User: I'm learning how a nanobody reads its target. The target is a dinitrogenase iron-molybdenum cofactor biosynthesis protein from the Terrabacteria group, possibly just one domain of it. Which surface does the binder cover?
Target sequence: MRILLPVNEQDLKTELSPSFGRALFYMVHETETNETTFIENMAATSPGGAGIKAAQSIVDLHADVVITPRCGENAADVLKAANIRLYQSISETALKNIEAFMNNTLAELTQINPGMHGHGG
Starting nanobody: QVQLVETGGGLVQPGGSLKLSCAASGSISRFGILGWYRQAPGKQRELVATMIGRSPIPSEDSVKGRFTISRDNAKNTVYLQMNSLKPEDTAVYYCNAQEYSYNNRQYWGQGTQVTVSS

Here is the predicted structure of the unmutated complex.
């Protein structure tokens, strides 16, 4: 299972990016192997549609789960169409969020930010 | 650089128990992810136990709660408690540790043989 988290530093102790689509990197954790990698988000500096472009990249990475503080409506639609589950992050490090997910203590992300085009996700 | 050395392997009868140790040459508090892996002859290496931060994470159905990972930071040692051992648990067991720091630096032990046979 592949878990993705938006981050701005390539570090397990970094906090999550408040912006899904403009995060500098996505942390990718594979639960079957314990491998953790960081993928540069090429959409981060896009003049518009960063959330949708980032979501498409995440679909192409074969993500199963995204843990994020926020996600825009259009990005969430792309992820849900690809059967990617969205979880609400807690105000902790990236590693602590992975730990919380693996212990089933994260809530599903149900409040999608309406009207946020390229800013929240 | 940290070195990891596994000990505690050996021959055990089905239904028996073993406790593997993974001694580190330095502080293990620097590691964010700890794992035990095994490799049987002709098979790919597979993850059998994980600790993320301070939380042991239960393994897949193949070990089904029979294996428990733990750590002792004062002794710089990671453990794998293996219970209700079966012949299919026969493998070389490896300790792995991943740093919190940049580039997710990893360290592997050389492995310890576990053989479950009548």
């Amino acid at each position: 299972m592949r878990i993705l988290l938006p981050v701005n530093e390539q570090d397990l102790k970094t906090e999550l990016s408040p912006s899904f689509g403009r995060a500098l990197f996505y942390m990718v954790h594979e639960t079957e192997t314990n491998e953790t990698t960081f993928i540069e988000n090429m959409a981060a500096t896009s003049p518009g549609g960063a959330g949708i472009k980032a979501a498409q990249s995440i679909v192409d990475l074969h993500a199963d789960v995204v843990i994020t503080p926020r996600c825009g409506e259009n990005a969430a639609d792309v992820l849900k169409a690809a059967n990617i589950r969205l979880y609400q992050s807690i105000s902790e490090t990236a590693l602590k969020n992975i730990e919380a997910f693996m212990n089933n203590t994260l809530a599903e992300l149900t409040q999608i930010n309406p009207g946020m085009h390229g800013h929240g996700g | 650089q940290v070195q990891l050395v596994e000990t505690g392997g050996g021959l055990v009868q089905p239904g028996g128990s073993l406790k593997l140790s993974c001694a580190a040459s330095g502080s293990i508090s620097r590691f964010g992810i700890l794992g035990w892996y095994r490799q049987a002859p002709g098979k790919q290496r597979e993850l059998v136990a994980t600790m993320i931060g301070r939380s042991p994470i239960p393994s897949e159905d193949s070990v089904k709660g029979r294996f428990t990972i733990s750590r002792d930071n004062a002794k710089n040692t990671v453990y794998l408690q293996m219970n209700s051992l079966k012949p299919e648990d026969t493998a070389v067991y490896y300790c792995n540790a991943q740093e919190y720091s940049y580039n997710n630096r990893q360290y592997w032990g050389q492995g310890t043989q576990v053989t479950v046979s009548s």

Expert: It covers a patch built from three pieces of the target: a loop around Leu12 and Lys13, a strand region from Thr31 to Phe38, and a helix carrying Leu95, Ile98, Glu99 and Met102. The patch is mixed, with greasy side chains beside a positive lysine, a negative glutamate and exposed strand backbone. Nothing here has been made or tested in a laboratory; the structures and the binding effects are all computed. Residues are numbered straight along each chain, not by an antibody scheme.

In the starting model, the binder's Ile33 (CDR1) and Ile52 and Ile57 (CDR2) cover the greasy parts. Thr50 and Ser55 (CDR2) hydrogen-bond to target Asn34 and Glu99, and CDR3 runs along the loop and strand. Framework residues Tyr37 and Leu47 add contacts around Thr33.

User: Start with G53A on that design. Real talk, is it bad news for binding?

Expert: Gly53 is in CDR2, where it only grazes target Leu95 and Glu99. Yes, it's bad news: predicted binding suffers badly, and the starting design remains the running best. The model finds no trustworthy placement for this candidate, so there are no new contacts to read. The old ones don't explain why one added methyl group should cost so much.

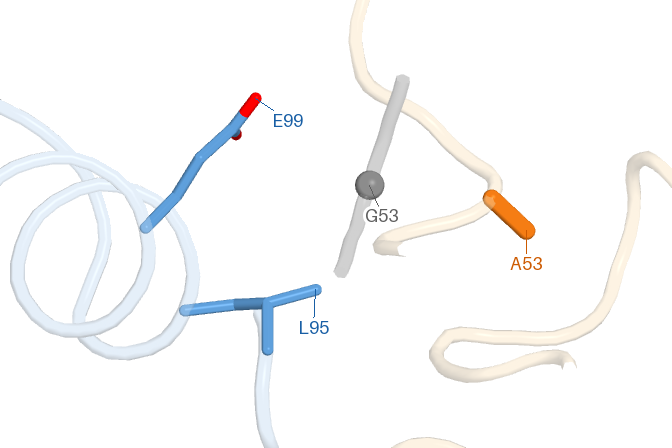
G53A, laid onto the earlier design's pose, with target Leu95 and Glu99 in blue, the old side chain in gray and the new one in orange. Here and below, any dashes link polar atoms that lie close in one sampled model; the discussion ignores those that don't recur across predictions.

User: Characterise the effect of T50F on binding to the target.

Expert: Thr50, also in CDR2, hydrogen-bonds to target Asn34 and rests against it. Unfavourable: binding is predicted to drop sharply, and the running best is unchanged. No reliable pose emerges. Phenylalanine is much bulkier than threonine and its side chain cannot hydrogen-bond, which probably suits a polar partner like Asn34 poorly.

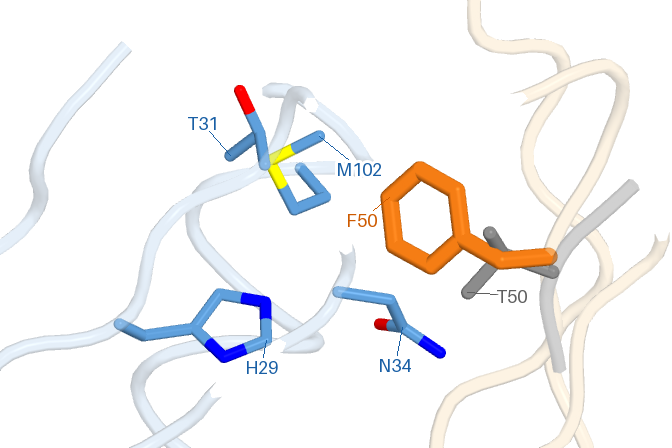
T50F beside target His29, Thr31, Asn34 and Met102.

User: I need a binder at least as good as the running best. Does the I33V variant clear that bar?

Expert: Ile33, in CDR1, packs against target Leu12, Asn34 and Leu95. No, it falls far short in the predictions, so isoleucine stays. Again the candidate has no dependable pose. Valine is just as greasy but one carbon shorter, so it may fill the space between the loop and the helix less well.

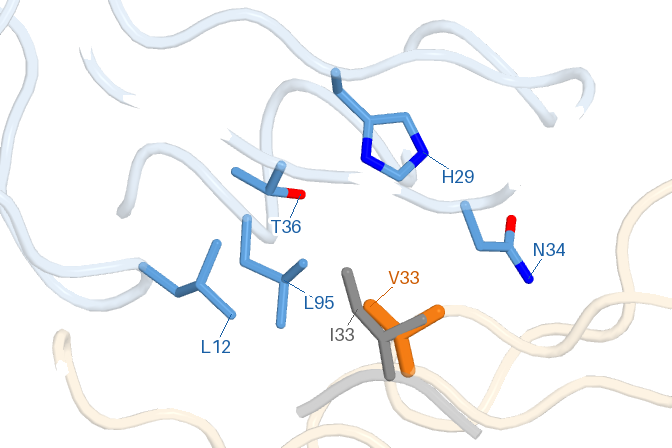
I33V beside target Leu12, His29, Asn34, Thr36 and Leu95.

User: What happens to binding of the target when the binder carries E99M?

Expert: This is the binder's own Glu99, in CDR3, not the target residue of the same name. It makes only glancing contact with target Leu12. Binding probably deteriorates, and by a large margin, so the mutation is dropped. The pose is not dependable either. So slight a contact doesn't account for the size of the loss.

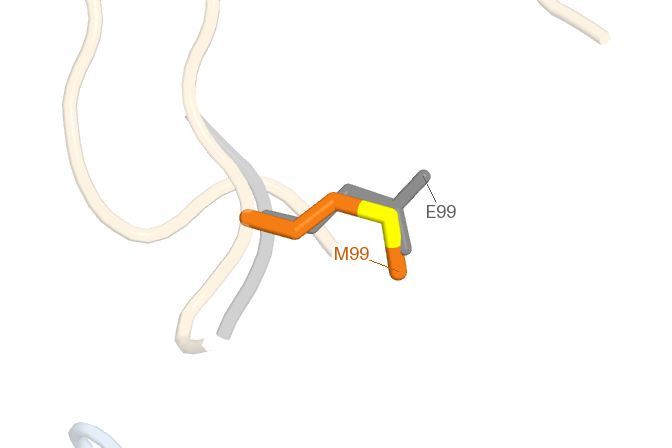
E99M in the binder, laid onto the earlier design's pose, with no target residue close enough to be drawn.

User: Would it be possible to tell me how binding shifts, if at all, with R54E?

Expert: Arg54 is in CDR2 and skims target Glu99. It shifts upward: predicted binding is better, and R54E is carried forward into the new running best. The contacts don't explain it. Glu54 has no steady contact with the target, and neighbouring Ser55 loses its backbone hydrogen bond to Glu99 and its side-chain bond to Asn103. On charge alone, an arginine near a glutamate would have looked the safer choice.

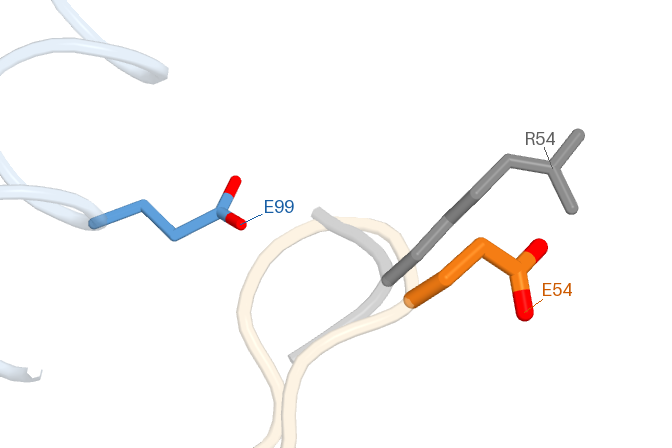
R54E beside target Glu99.

User: Now G32V on the running best. Real talk, is it bad news for binding?

Expert: Gly32, in CDR1, just brushes target Leu95. Yes, predicted binding suffers, though this candidate still has a readable pose. It is not kept. Val32 does pack on Leu95, but the binder's Tyr100 loses its own packing there. The likely reading is that the larger side chain displaces a useful contact instead of adding one.

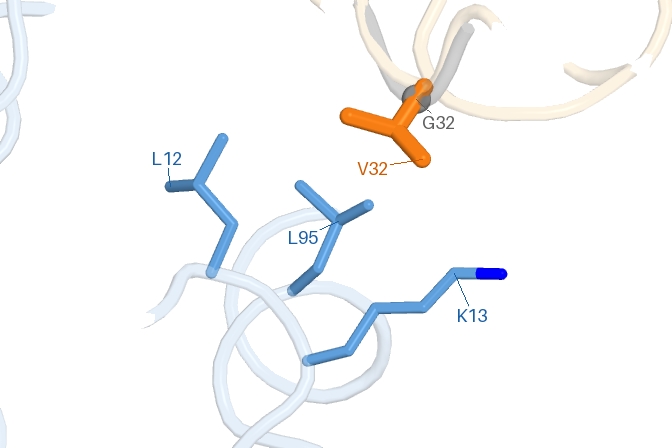
G32V beside target Leu12, Lys13 and Leu95.

User: Characterise the effect of G32Q together with I57T.

Expert: Gly32 touches Leu95 lightly, while Ile57, in CDR2, packs on target Met102. Unfavourable: the pair is predicted to bind far worse, and neither mutation is kept. No trustworthy pose remains. Threonine is smaller and more polar than isoleucine, a doubtful partner for methionine, but the two changes came together and the blame can't be divided.

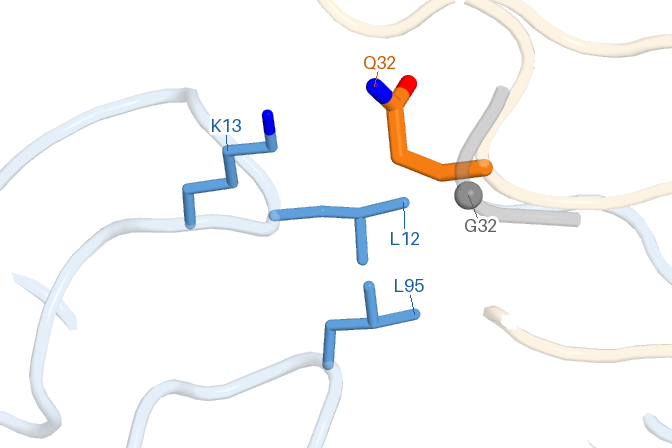
G32Q beside target Leu12, Lys13 and Leu95.

User: Does the I52K variant clear the bar set by the running best?

Expert: Ile52 sits in the middle of CDR2 and packs on target Leu95 and Glu99. No, it falls well short by prediction, and Ile52 stays. The candidate has no dependable pose. Lysine could in principle attract Glu99, but its charge is a poor match for greasy Leu95, and that probably matters more here.

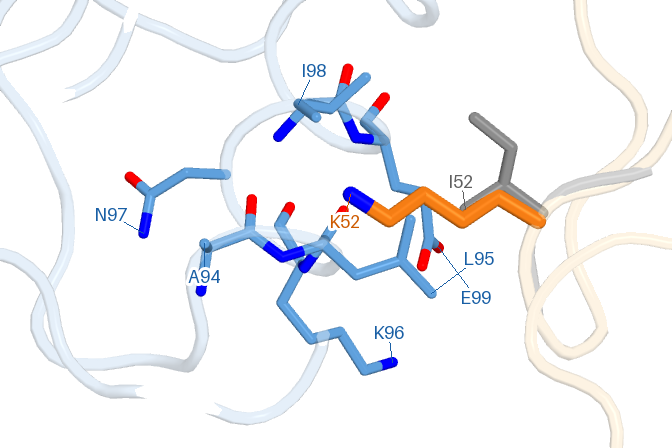
I52K, laid onto the earlier design's pose, beside target Ala94, Leu95, Lys96, Asn97, Ile98 and Glu99.

User: What happens to binding when the binder carries P58L?

Expert: Pro58, at the far end of CDR2, lightly touches target Met102 and Asn103. Binding probably deteriorates, so proline stays. Leu58 finds no lasting contact of its own. Elsewhere the model actually gains: Ile52 packs on Ile98, and Ser55 forms hydrogen bonds to Glu99 and Asn103. The contacts therefore don't explain the loss.

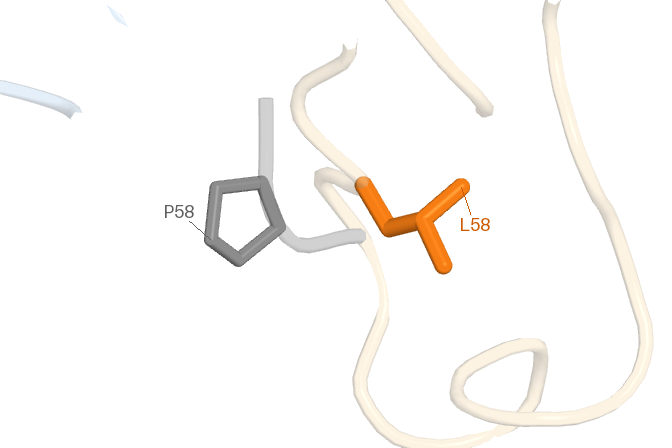
P58L, with the old binder laid onto the new pose and no target residue close enough to be drawn.

User: How does binding shift, if at all, with T50N and S55H together?

Expert: Thr50 hydrogen-bonds to target Asn34, and Ser55 does the same with Glu99; each also packs on its partner. It shifts downward, and the predicted drop is large, so both mutations are discarded. Yet Asn50 and His55 reproduce those same contacts. The contact picture is silent on the cause, and the pair alone can't show which change is responsible.

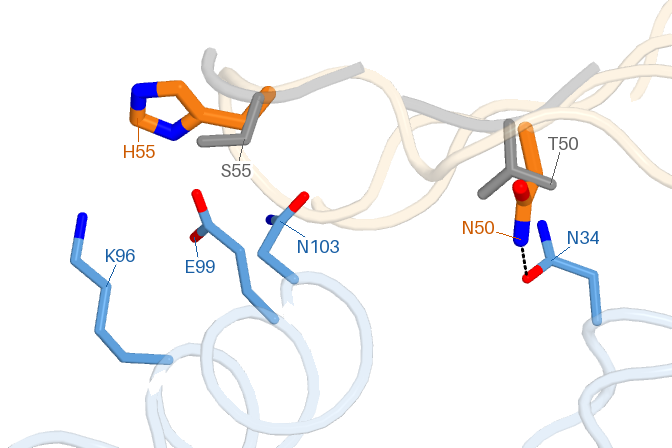
S55H and T50N beside target Asn34, Lys96, Glu99 and Asn103.

User: Real talk, is Y100E bad news for binding?

Expert: Tyr100, in CDR3, shares a backbone hydrogen bond with target Leu12 and packs on Lys13 and Leu95. No, good news: predicted binding rises, and Y100E joins R54E in the running best. Glu100 keeps those contacts and adds a backbone hydrogen bond with Lys13. A negative side chain beside a positive lysine is a plausible reason. In CDR2, Glu54 and Ser55 now make backbone hydrogen bonds to target Glu99, while Ile52 moves its packing from Leu95 to Ile98.

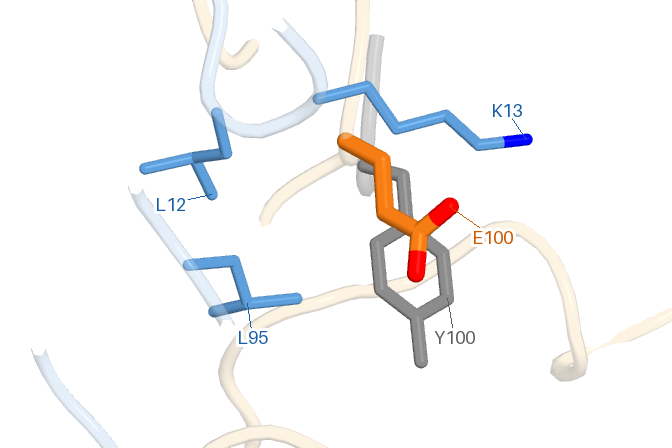
Y100E beside target Leu12, Lys13 and Leu95.

User: Characterise the effect of Y102L on binding to the target.

Expert: Tyr102, in CDR3, has only a faint contact with target Asp11 in the running best. Neutral: binding is predicted to be about the same, and the mutation is not carried forward. Leu102 touches Asp11 just as faintly, although nearby Asn104 loses its hydrogen bond to the backbone of Thr36. With so little contact at stake, the side chain here probably matters little.

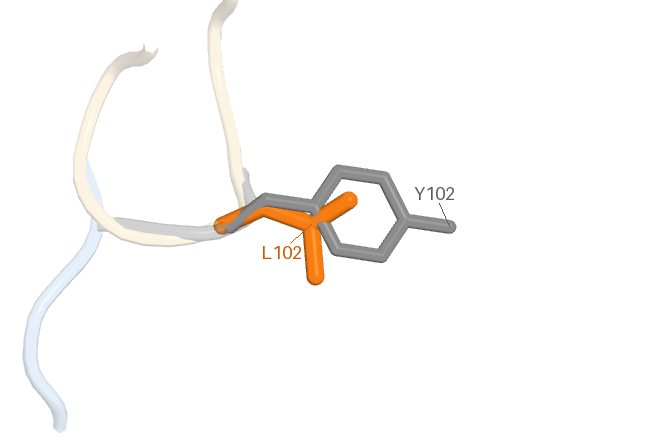
Y102L, with no target residue close enough to be drawn.

User: Does the S55R variant clear the bar set by the running best?

Expert: Ser55 is busy: it packs on target Glu99, hydrogen-bonds to it through both backbone and side chain, and reaches Asn103 too. No, S55R falls short in the predictions, and serine stays. Arg55 gains a salt bridge with Glu99 but gives up those hydrogen bonds. Glu54 loses its backbone bond to Glu99, and Glu100 its packing on Leu95. One strong charge pair probably doesn't repay what the small serine was doing.

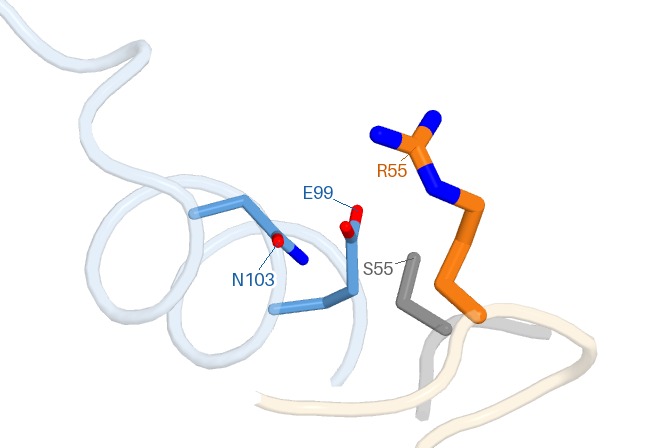
S55R beside target Glu99 and Asn103.

User: What happens to binding when the binder carries T50N alone?

Expert: Thr50 is still hydrogen-bonded to target Asn34 and packed on it. Binding probably stays level, and threonine is retained. Asn50 keeps both contacts, as expected of another modest polar side chain. Around it, the binder's Leu34 gains a backbone hydrogen bond to Asn34 while Ile33 stops packing there. This makes S55H the likelier culprit in the earlier pair, though that pair was judged before Y100E arrived.

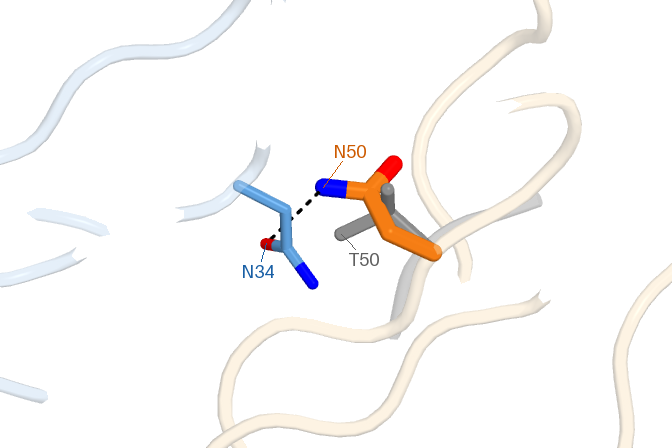
T50N beside target Asn34.

User: How does binding shift, if at all, with G32F and I33V together?

Expert: Gly32 grazes target Leu12 and Leu95, and Ile33 packs on Leu12 and Asn34. It shifts sharply downward by prediction, and neither mutation is kept. The model offers no reliable pose. I33V was also badly unfavourable alone on the starting design, so it may account for much of this, but the effect of G32F can't be separated out.

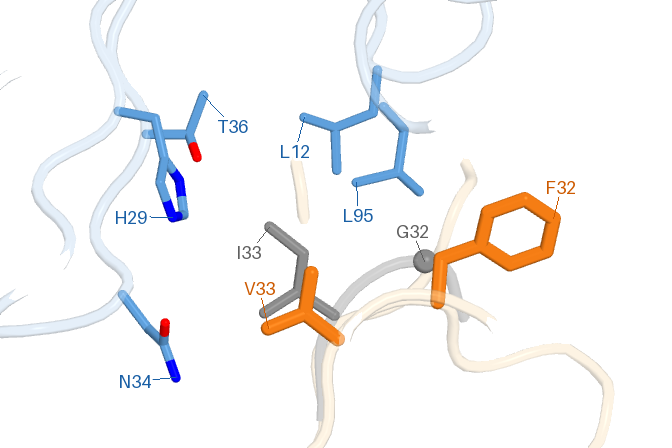
I33V and G32F beside target Leu12, His29, Asn34, Thr36 and Leu95.

User: Real talk, is G32A with S101I bad news for binding?

Expert: Gly32 brushes Leu12 and Leu95, while Ser101, in CDR3, brushes target Asp11 and Lys13. Yes, predicted binding suffers badly, and both are dropped. Ala32 now packs on Leu95, but Glu100 loses its packing there, and Asn104 loses its hydrogen bond to Thr36's backbone. Ile101 touches only what serine did. A greasy side chain beside two charged residues looks unhelpful, but the pair can't be untangled.

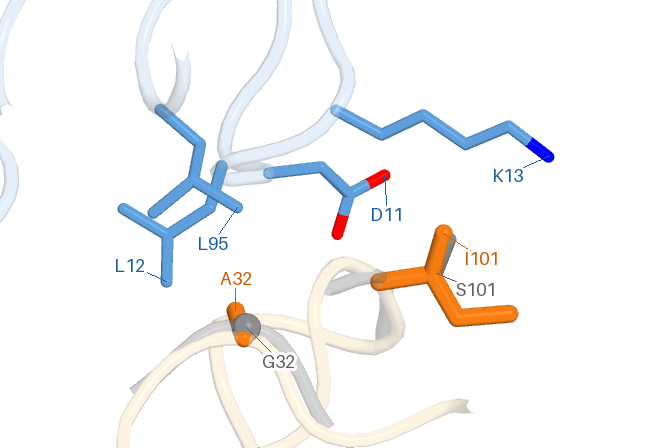
G32A and S101I beside target Asp11, Leu12, Lys13 and Leu95.

User: Characterise the effect of G53A combined with N104A.

Expert: Gly53 grazes target Leu95 and Glu99. Asn104, in CDR3, packs on Leu12 and Thr36 and hydrogen-bonds to Thr36's backbone. Favourable: predicted binding improves, and both mutations enter the running best. Ala53 now packs on Leu95 and Glu99. Ala104 keeps its packing but loses the hydrogen bond, while Gln98 gains one to Thr36 and Asn103 packs on Phe38. Small, greasy alanines may suit these spots, but the credit belongs to the pair. G53A did badly alone on the starting design, so its effect appears to depend on its surroundings.

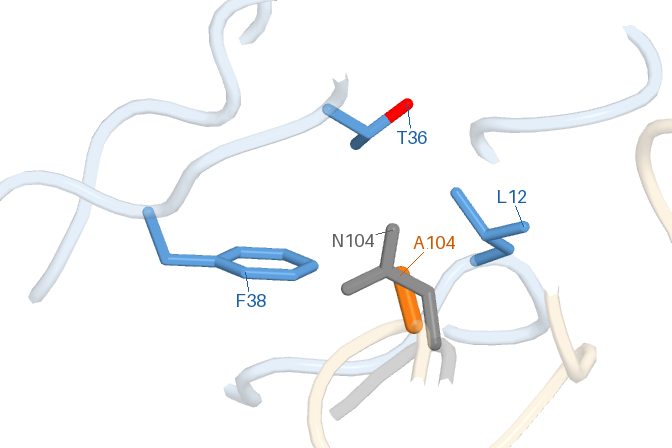
N104A beside target Leu12, Thr36 and Phe38.

User: Which design is best overall, and what does this target want from a binder?

Expert: The best is this last one, carrying G53A, R54E, Y100E and N104A. It is predicted to bind far better than the starting design, with a confidently modelled interface.
Final nanobody: QVQLVETGGGLVQPGGSLKLSCAASGSISRFGILGWYRQAPGKQRELVATMIAESPIPSEDSVKGRFTISRDNAKNTVYLQMNSLKPEDTAVYYCNAQEESYNARQYWGQGTQVTVSS

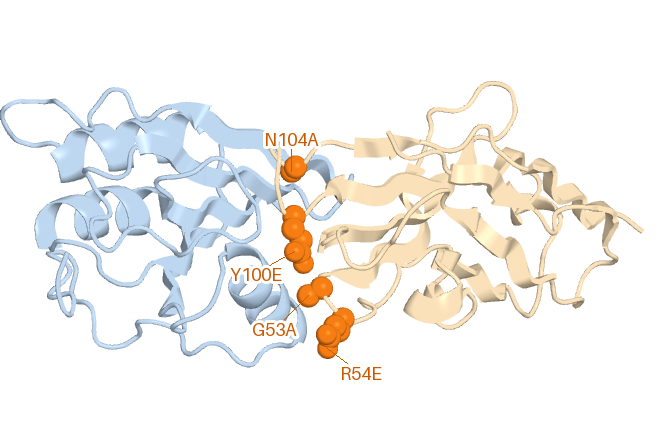
The whole final complex, with the target in pale blue, the binder in pale orange and the side chains that differ from the start as orange spheres.

The predictions favor full-sized greasy side chains where the binder meets the target's loop and helix. Isoleucine at 33 and 52 serves Leu12, Leu95 and Ile98; shortening the first or charging the second is costly. Ile57 over Met102 looks worth keeping, though it was changed only alongside Gly32.

Position 50, facing Asn34, wants a modest polar side chain: threonine and asparagine do equally well, phenylalanine does not. Position 55 favors small serine, whose hydrogen bonds to Glu99 and Asn103 seem worth more than arginine's salt bridge. At position 100, glutamate suits the neighbourhood of Lys13. Alanines at 53 and 104 help as a pair in the improved background, with neither proven alone.

Avoid enlarging Gly32: valine there is worse, and every pair that included a change at 32 fails. Pro58 and the binder's own Glu99 are also best left alone, even though their contacts don't show why. Position 102 tolerates leucine, so it is a freer place to vary. The broader lesson is that a new contact helps only if it doesn't cost better ones nearby.